# Side-chain replacements in an antibody Fv against TusB

An arginine projects from a helix of Marinomonas protein TusB and forms salt bridges with both chains of the starting antibody Fv. All structures and binding outcomes described here are computed, and no affinity measurement supports them.

Target sequence: MQLHQLNQHTYSETIEETWRHSLQKGDALVLIEEAILRTIHQKKMLKSLIEKQGISLYYLQADAQAYGLTPDIGCALDDTQWVGITLRADSNISW

Starting Fv: VH: EVQLVESGGGLVKPGGSLRLSCAASGFILSDYEMHWVRQTPEKRLEWVATILRKGDEQYFPDSVKGRFTISRDNAKNSLYLQMNSLRAEDTAVYYCARAYRFSSRSNYFALDVWGQGTTVTVSS VL: DIVMTQTPLSLSVTPGQPASISCKSSQRINPNFPFTSLNWYLQKPGQSPQLLIYYISNRASGVPDRFSGSGSGTDFTLKISRVEAEDVGVYYCMQDFVVYLTFGGGTKVEIK

A model of the two together, with the target as the first chain:
Amino acid sequence: MQLHQLNQHTYSETIEETWRHSLQKGDALVLIEEAILRTIHQKKMLKSLIEKQGISLYYLQADAQAYGLTPDIGCALDDTQWVGITLRADSNISW
Amino acid sequence: EVQLVESGGGLVKPGGSLRLSCAASGFILSDYEMHWVRQTPEKRLEWVATILRKGDEQYFPDSVKGRFTISRDNAKNSLYLQMNSLRAEDTAVYYCARAYRFSSRSNYFALDVWGQGTTVTVSS
Amino acid sequence: DIVMTQTPLSLSVTPGQPASISCKSSQRINPNFPFTSLNWYLQKPGQSPQLLIYYISNRASGVPDRFSGSGSGTDFTLKISRVEAEDVGVYYCMQDFVVYLTFGGGTKVEIK
Repeated sequence: MQLHQLNQHTYSETIEETWRHSLQKGDALVLIEEAILRTIHQKKMLKSLIEKQGISLYYLQADAQAYGLTPDIGCALDDTQWVGITLRADSNISW
Repeated sequence: EVQLVESGGGLVKPGGSLRLSCAASGFILSDYEMHWVRQTPEKRLEWVATILRKGDEQYFPDSVKGRFTISRDNAKNSLYLQMNSLRAEDTAVYYCARAYRFSSRSNYFALDVWGQGTTVTVSS
Repeated sequence: DIVMTQTPLSLSVTPGQPASISCKSSQRINPNFPFTSLNWYLQKPGQSPQLLIYYISNRASGVPDRFSGSGSGTDFTLKISRVEAEDVGVYYCMQDFVVYLTFGGGTKVEIK
């Protein structure tokens, strides 16, 4: 299982295509920092990743709280869980 | 054959300490995430410790955090649970368990191998 | 804190009849996640727990096909299509929520 972390709402077009094409079934996607806003603005795409590509979606609860959001998609992680999932992964990519 | 064998249980007074051992055979213990799970006299199962495969990161529930330590000795292929400041509610059968990943692409593990358990009784 | 609630607490079954055990989480494990870490364990009398079902519906090696698991969200079910004498014991669900493990309270299955 590979873990991908996104920290921006939207990267350049090239980077957006690259991270989406790098996903494989069973990979984890973790939203941190500004990427939390994707749960509001890119919800349909995230649902498609979960339902059609078999991606596990997570977000850092502290970052969601900082934006005043309570996302209804993905699984909230506390800081301890965030460290844990990173160490459980076979490899990690920060985009 | 894959096996886990616990030892080190016994009777101990409140405030005391005890060290449990778990010997692994048939696999390399350090290649796996390992857990301690206890079964109370009421037959409830409670997770008490985790040691991750990478970095030897440890996790505990609040009920034992600060009192229990999990460790392993790769040379002896063994897992340990150090229990300090024991309380009556720590009375249980303690199992060690191996987490196995059933898919290289899955985030999910199950406890596929359990030991026979060792009994800890904390009583005045 | 996540609580896993099993019902019934005990079940007495005539051999050959079906059995159904419910496991409910106090919190959605992952409402939009196609993979969830819900497992089922069987503890036969005098034995340690053994893995029965992993990842909601997958039978562990050697588990008969009369056992099936299902569910999503907060509600999960273990079914035994035809209970046999060897199926006696206590059944536990377990959730692995990213390094936190929580067990259900158990369901004792007995033969009438």

The prefixes H: and L: mark heavy- and light-chain residues, numbered sequentially along each chain, and unprefixed residues belong to TusB. The arginine, Arg88, pairs with H:Glu33 and L:Asp96. Its helix also presents Thr80, Gln81, Val83, Gly84, Ile85 and Leu87, while strands contribute Ser56, Tyr58, Cys75 and Leu77. Each candidate is compared with its parent, the best design up to that point.

## L:P34A

In CDR-L1, alanine replaces L:Pro34, which only grazes Gly54 and Ile55. The calculation favors this candidate, and it becomes the parent.

The L:Ala34 backbone hydrogen-bonds to Ser56 and Tyr58. Nearby, L:Asn32 gains a backbone hydrogen bond to Ser56, and L:Phe35 settles against Met1 and Ile85. Proline lacks an amide hydrogen and restricts the backbone, so its removal probably lets the loop align with the target strand.

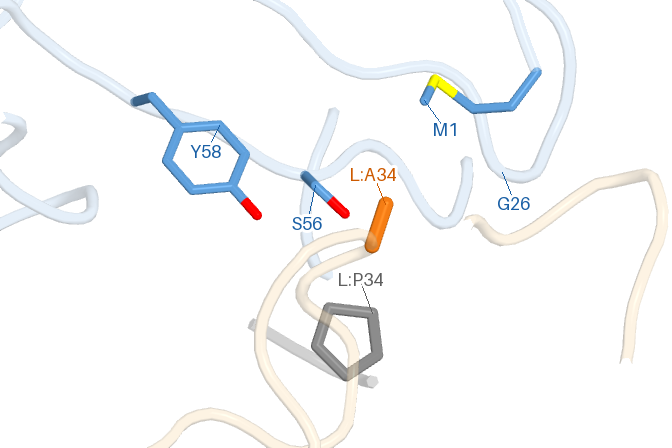
L:P34A near Ser56 and Tyr58, with the old binder overlaid on the new pose, the old side chain gray, the new one orange and target residues blue. These views use one predicted model apiece and draw its polar contacts as dashes; the text goes by what most predictions agree on, which may be fewer bonds.

## H:R105K

H:Arg105 in CDR-H3, which hydrogen-bonds to Gln24, becomes lysine. The replacement is predicted to be tolerated without benefit, and the parent is kept.

Lysine finds no stable partner, and the backbone hydrogen bond between H:Ser104 and Met1 disappears. These contacts appear to contribute little.

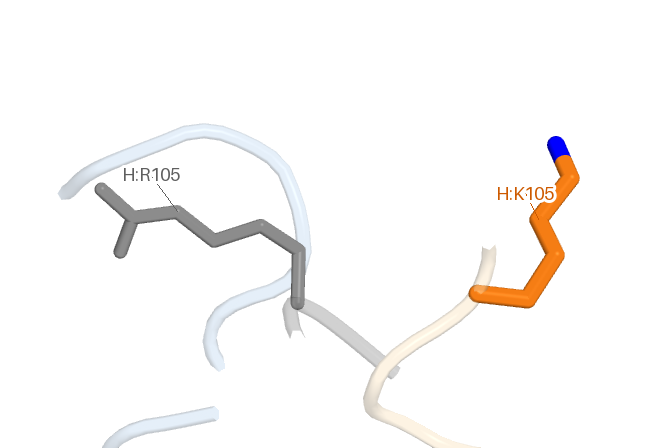
H:R105K, with the old binder overlaid on the new pose and no target residue near enough to draw.

## L:V98R

Arginine replaces L:Val98, a CDR-L3 residue resting against Leu77, Gln81 and Ile85. This candidate is a poorer predicted binder and is set aside.

The arginine reaches Tyr58, Cys75, Gln81 and Ile85, but neighboring L:Phe97 loses Cys75. A likely cost is placing a charge on a largely nonpolar patch with no salt bridge in return.

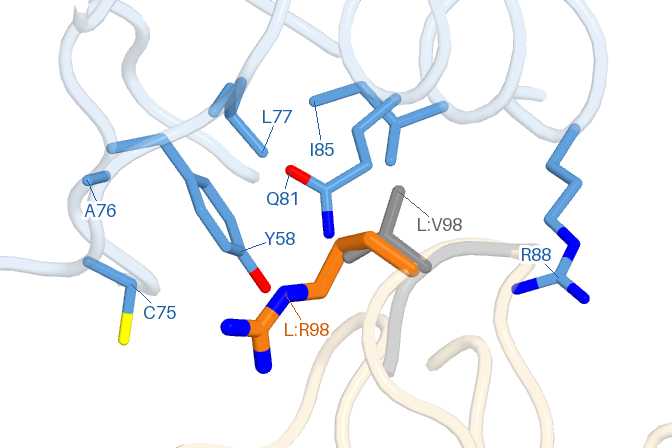
L:V98R among Tyr58, Cys75, Leu77, Gln81 and Ile85.

## L:V99W

L:Val99 in CDR-L3 lies along the helix at Gln81, Gly84 and Arg88, and here becomes tryptophan. The calculation strongly disfavors the change, so valine stays.

No reliable binding pose emerges. Glycine leaves a shallow hollow on a helix, and the one at Gly84 is plausibly too small for an indole ring.

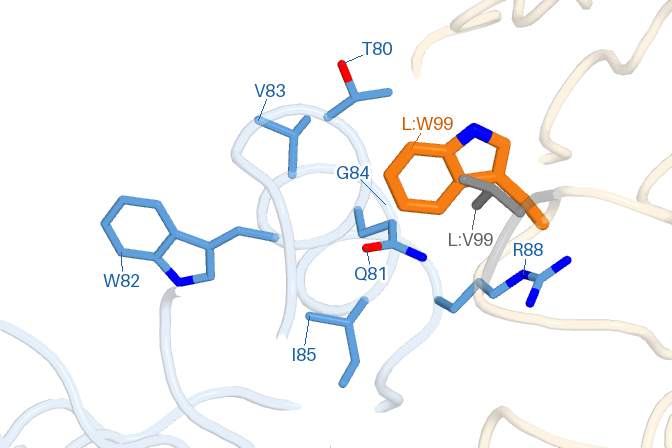
L:V99W overlaid on the parent's pose, beside Gln81, Gly84 and Arg88.

## L:F97G

Glycine replaces L:Phe97 of CDR-L3, which contacts Cys75 and Gln81 and hydrogen-bonds to Gln81 through its backbone. The replacement is predicted to be damaging and is not kept.

The hydrogen bond survives, but the ring's packing is gone. L:Val98 trades Leu77 for Gly84, L:Val99 loses Gly84, and L:Phe35 loses Ala89. The ring may therefore both cover Cys75 and position its neighbors.

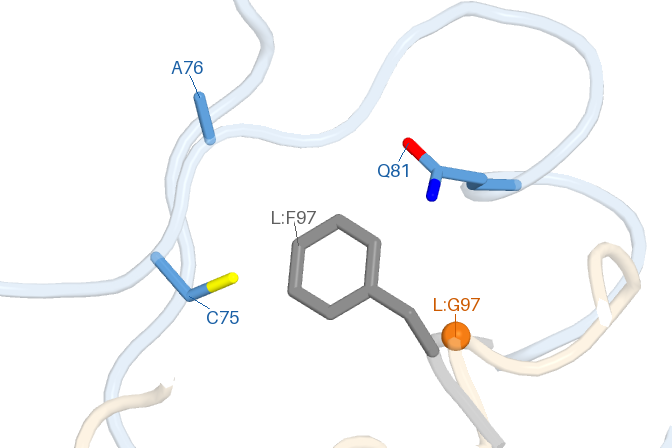
L:F97G next to Cys75, Ala76 and Gln81.

## H:R105N

Asparagine takes the place of H:Arg105, the hydrogen-bond partner of Gln24. Predicted binding is essentially unchanged, and the parent stands.

The asparagine only brushes Lys25 and Gly26, and L:Phe33 loses contact with Tyr58. Together with the lysine result, this suggests that neither length nor positive charge matters much here.

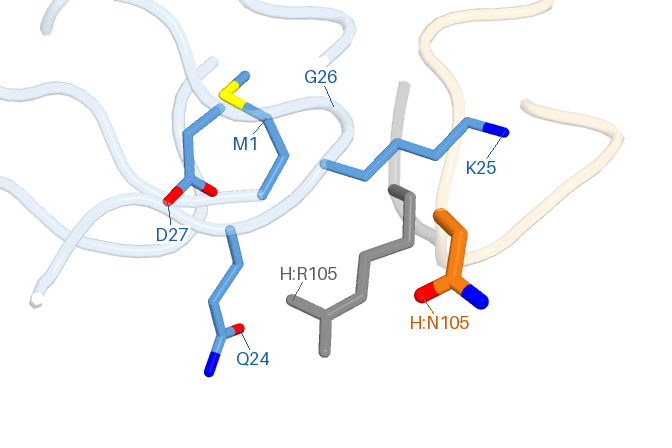
H:R105N near Gln24, Lys25 and Gly26.

## L:V98L

L:Val98, in contact with Leu77, Gln81 and Ile85, is lengthened to leucine. The result is a better predicted binder, which becomes the parent and retains L:P34A.

Leucine keeps Gln81 and Ile85 and exchanges Leu77 for Tyr58. L:Phe35 gives up Tyr58, while H:Tyr59 gains Gly84. The extra carbon probably helps span the gap between helix and strand without introducing a charge.

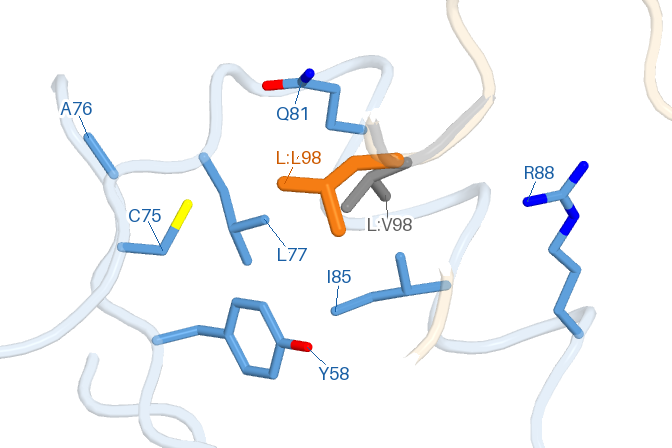
L:V98L with Tyr58, Leu77, Gln81 and Ile85.

## H:E33R

Arginine reverses the charge of H:Glu33, the CDR-H1 residue salt-bridged to Arg88. This is predicted to be severely damaging, and glutamate is retained.

The complex cannot be modelled with confidence. The likeliest explanation is that a bulkier, positive side chain repels Arg88 where the acid attracts it.

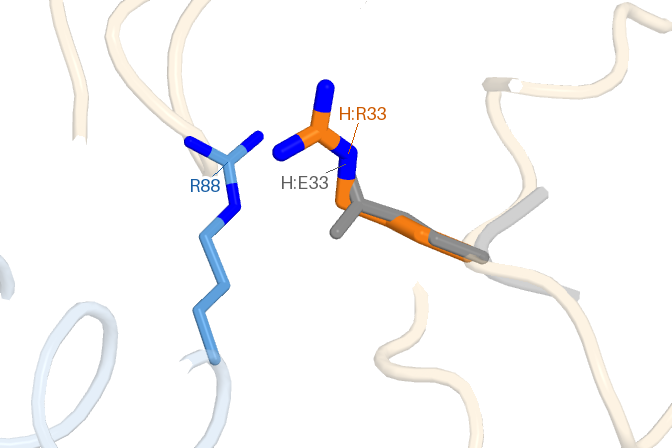
H:E33R overlaid on the parent's pose, beside Arg88.

## L:F97L

Leucine replaces L:Phe97, which in this parent covers Cys75 and makes a backbone hydrogen bond to Gln81. The candidate is strongly disfavored by the calculation and is dropped.

Only the hydrogen bond remains at this position. L:Val99 also loses Gln81 and Gly84, and H:Tyr59 loses Gly84. Hydrophobicity alone seems insufficient, and the reach or flat shape of the ring may be what seats the loop.

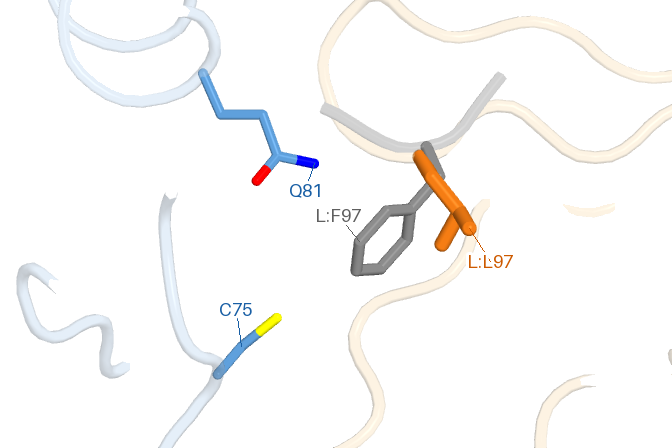
L:F97L beside Cys75 and Gln81.

## L:V99T

Threonine swaps a methyl group for a hydroxyl at L:Val99, which touches Gln81, Gly84 and Arg88. A far poorer predicted binder results, leaving the parent in place.

Threonine holds Gly84 and Arg88 but not Gln81. L:Leu98 loses Ile85, H:Tyr59 loses its packing against Gly84, and L:Tyr100 no longer hydrogen-bonds to Asp78. New heavy-chain contacts with Thr80 and Gln24 do not compensate. Since size hardly changes, the probable cost is burying a polar group.

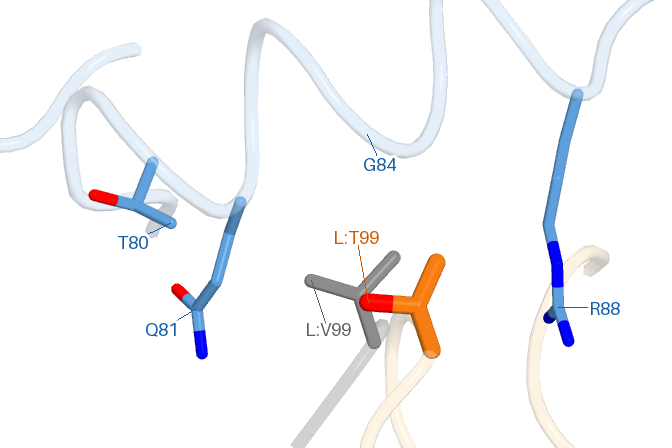
L:V99T against Thr80, Gln81, Gly84 and Arg88.

## L:F97R

L:Phe97, with its ring on Cys75 and its backbone bonded to Gln81, becomes arginine. The replacement is predicted to be highly damaging and is not carried forward.

Again the backbone bond persists while the Cys75 contact vanishes, and H:Tyr59 stops packing against Gly84. A long, charged side chain apparently cannot stand in for the aromatic ring.

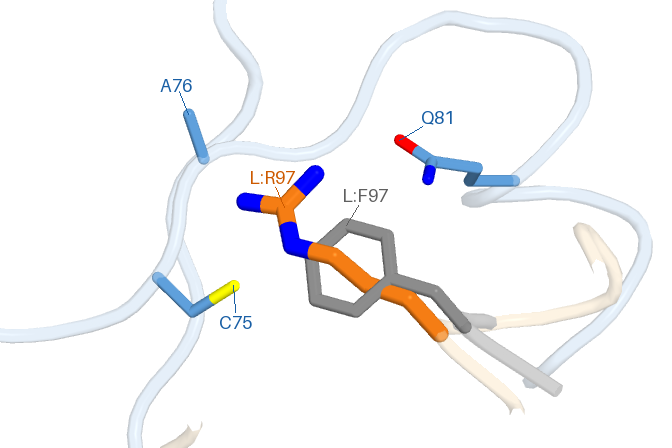
L:F97R near Cys75, Ala76 and Gln81.

## H:E57F

In CDR-H2, phenylalanine replaces H:Glu57, which leans on Val83 and Leu87. The change is predicted to be advantageous and joins L:P34A/L:V98L in the new parent.

The ring keeps both contacts and adds Thr80, although H:Tyr59 loses its hydrogen bond and packing with Gly84. This nonpolar stretch of helix probably suits an aromatic ring better than a carboxylate.

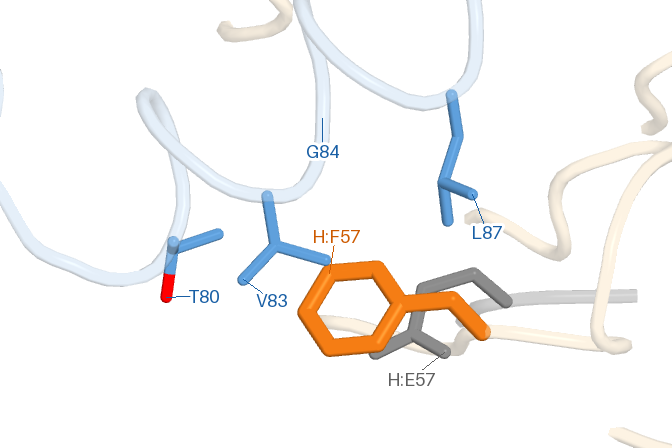
H:E57F alongside Thr80, Val83 and Leu87.

## L:L98F

Phenylalanine replaces L:Leu98, which sits against Tyr58, Gln81 and Ile85. The calculation disfavors it by a wide margin, and leucine remains.

The ring keeps those partners and adds Cys75 and Leu77. In CDR-H2, however, H:Leu52 loses Gly84, H:Phe57 loses Thr80, and H:Lys54 loses its hydrogen bond to the Ala89 backbone. The added bulk may shift the Fv, gaining local contact at the heavy chain's expense.

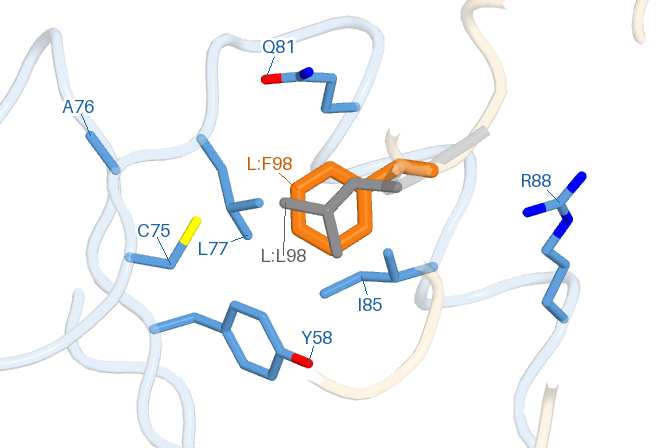
L:L98F among Tyr58, Cys75, Leu77, Gln81 and Ile85.

## L:V99E

Glutamate is placed at L:Val99, whose side chain meets Gln81, Gly84 and Arg88. This candidate is a much poorer predicted binder and is discarded.

The glutamate touches Gly84, forms a salt bridge with Arg88 and hydrogen-bonds to the Ile85 backbone. It gives up Gln81, while H:Leu52 loses Gly84 and L:Tyr100 loses Thr80. The new polar bonds probably cannot repay the cost of stripping water from a carboxylate.

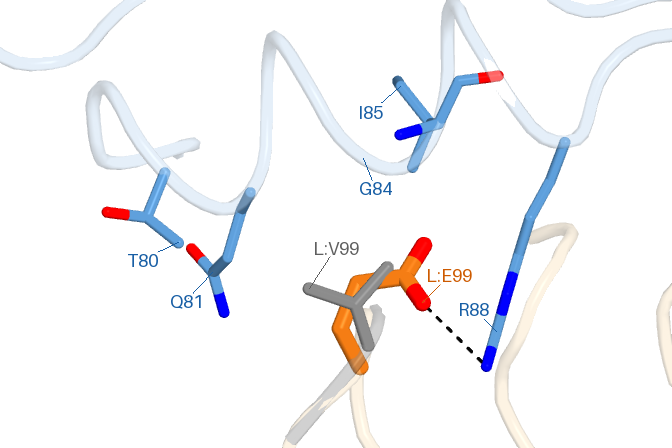
L:V99E with Gln81, Gly84, Ile85 and Arg88.

## L:V99I

Isoleucine adds one carbon to L:Val99 at its contact with Gln81, Gly84 and Arg88. The replacement is predicted to be tolerated, with no clear gain, so the parent is unchanged.

Isoleucine preserves these contacts and extends to Thr80. Being nonpolar and branched like valine, it presumably fits the same hollow.

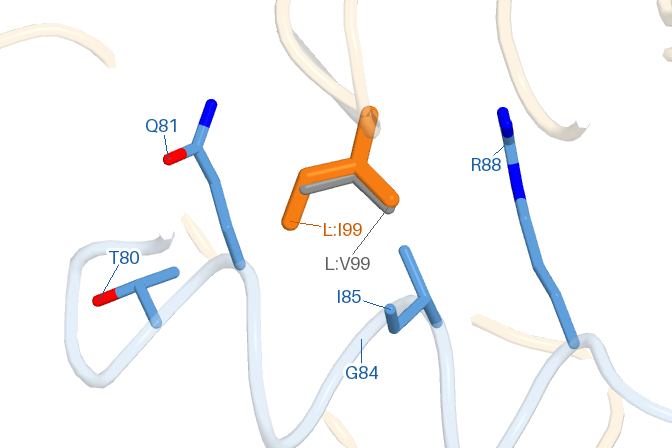
L:V99I against Thr80, Gln81, Gly84 and Arg88.

## The combined design: H:E57F/L:P34A/L:V98L

The best design overall carries these three replacements. It is a far better predicted binder than the starting Fv, and its interface is modelled with confidence.

Final Fv: VH: EVQLVESGGGLVKPGGSLRLSCAASGFILSDYEMHWVRQTPEKRLEWVATILRKGDFQYFPDSVKGRFTISRDNAKNSLYLQMNSLRAEDTAVYYCARAYRFSSRSNYFALDVWGQGTTVTVSS VL: DIVMTQTPLSLSVTPGQPASISCKSSQRINPNFAFTSLNWYLQKPGQSPQLLIYYISNRASGVPDRFSGSGSGTDFTLKISRVEAEDVGVYYCMQDFLVYLTFGGGTKVEIK

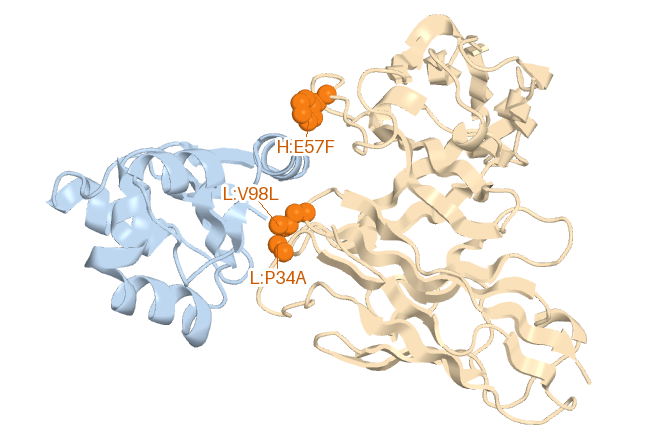
The final complex, with TusB pale blue, the Fv pale orange and the side chains changed by H:E57F/L:P34A/L:V98L as orange spheres.

## What the predictions favor against TusB

The predictions favor acidic partners for Arg88, flanked by closely fitted nonpolar side chains. H:Glu33 and L:Asp96 supply the acids, although only the former is varied here. The modelled bonds from H:Arg101 to Asp90 and from L:Tyr100 to Asp78 are also untested.

In CDR-L3, the preferred residues are phenylalanine at L:97 over Cys75, leucine at L:98 between Tyr58 and Ile85, and valine or isoleucine at L:99 over Gly84. Phenylalanine is favored over glutamate at H:57, against Val83 and Leu87. At L:34, alanine offers a backbone able to bond with Ser56 and Tyr58. H:105 accepts arginine, lysine or asparagine about equally.

The calculations argue against proline at L:34, arginine at H:33, loss of the ring at L:97, a charged or aromatic side chain at L:98, and a polar, charged or very large one at L:99. At these last two positions, fit appears to matter more than added contacts, even a salt bridge to Arg88.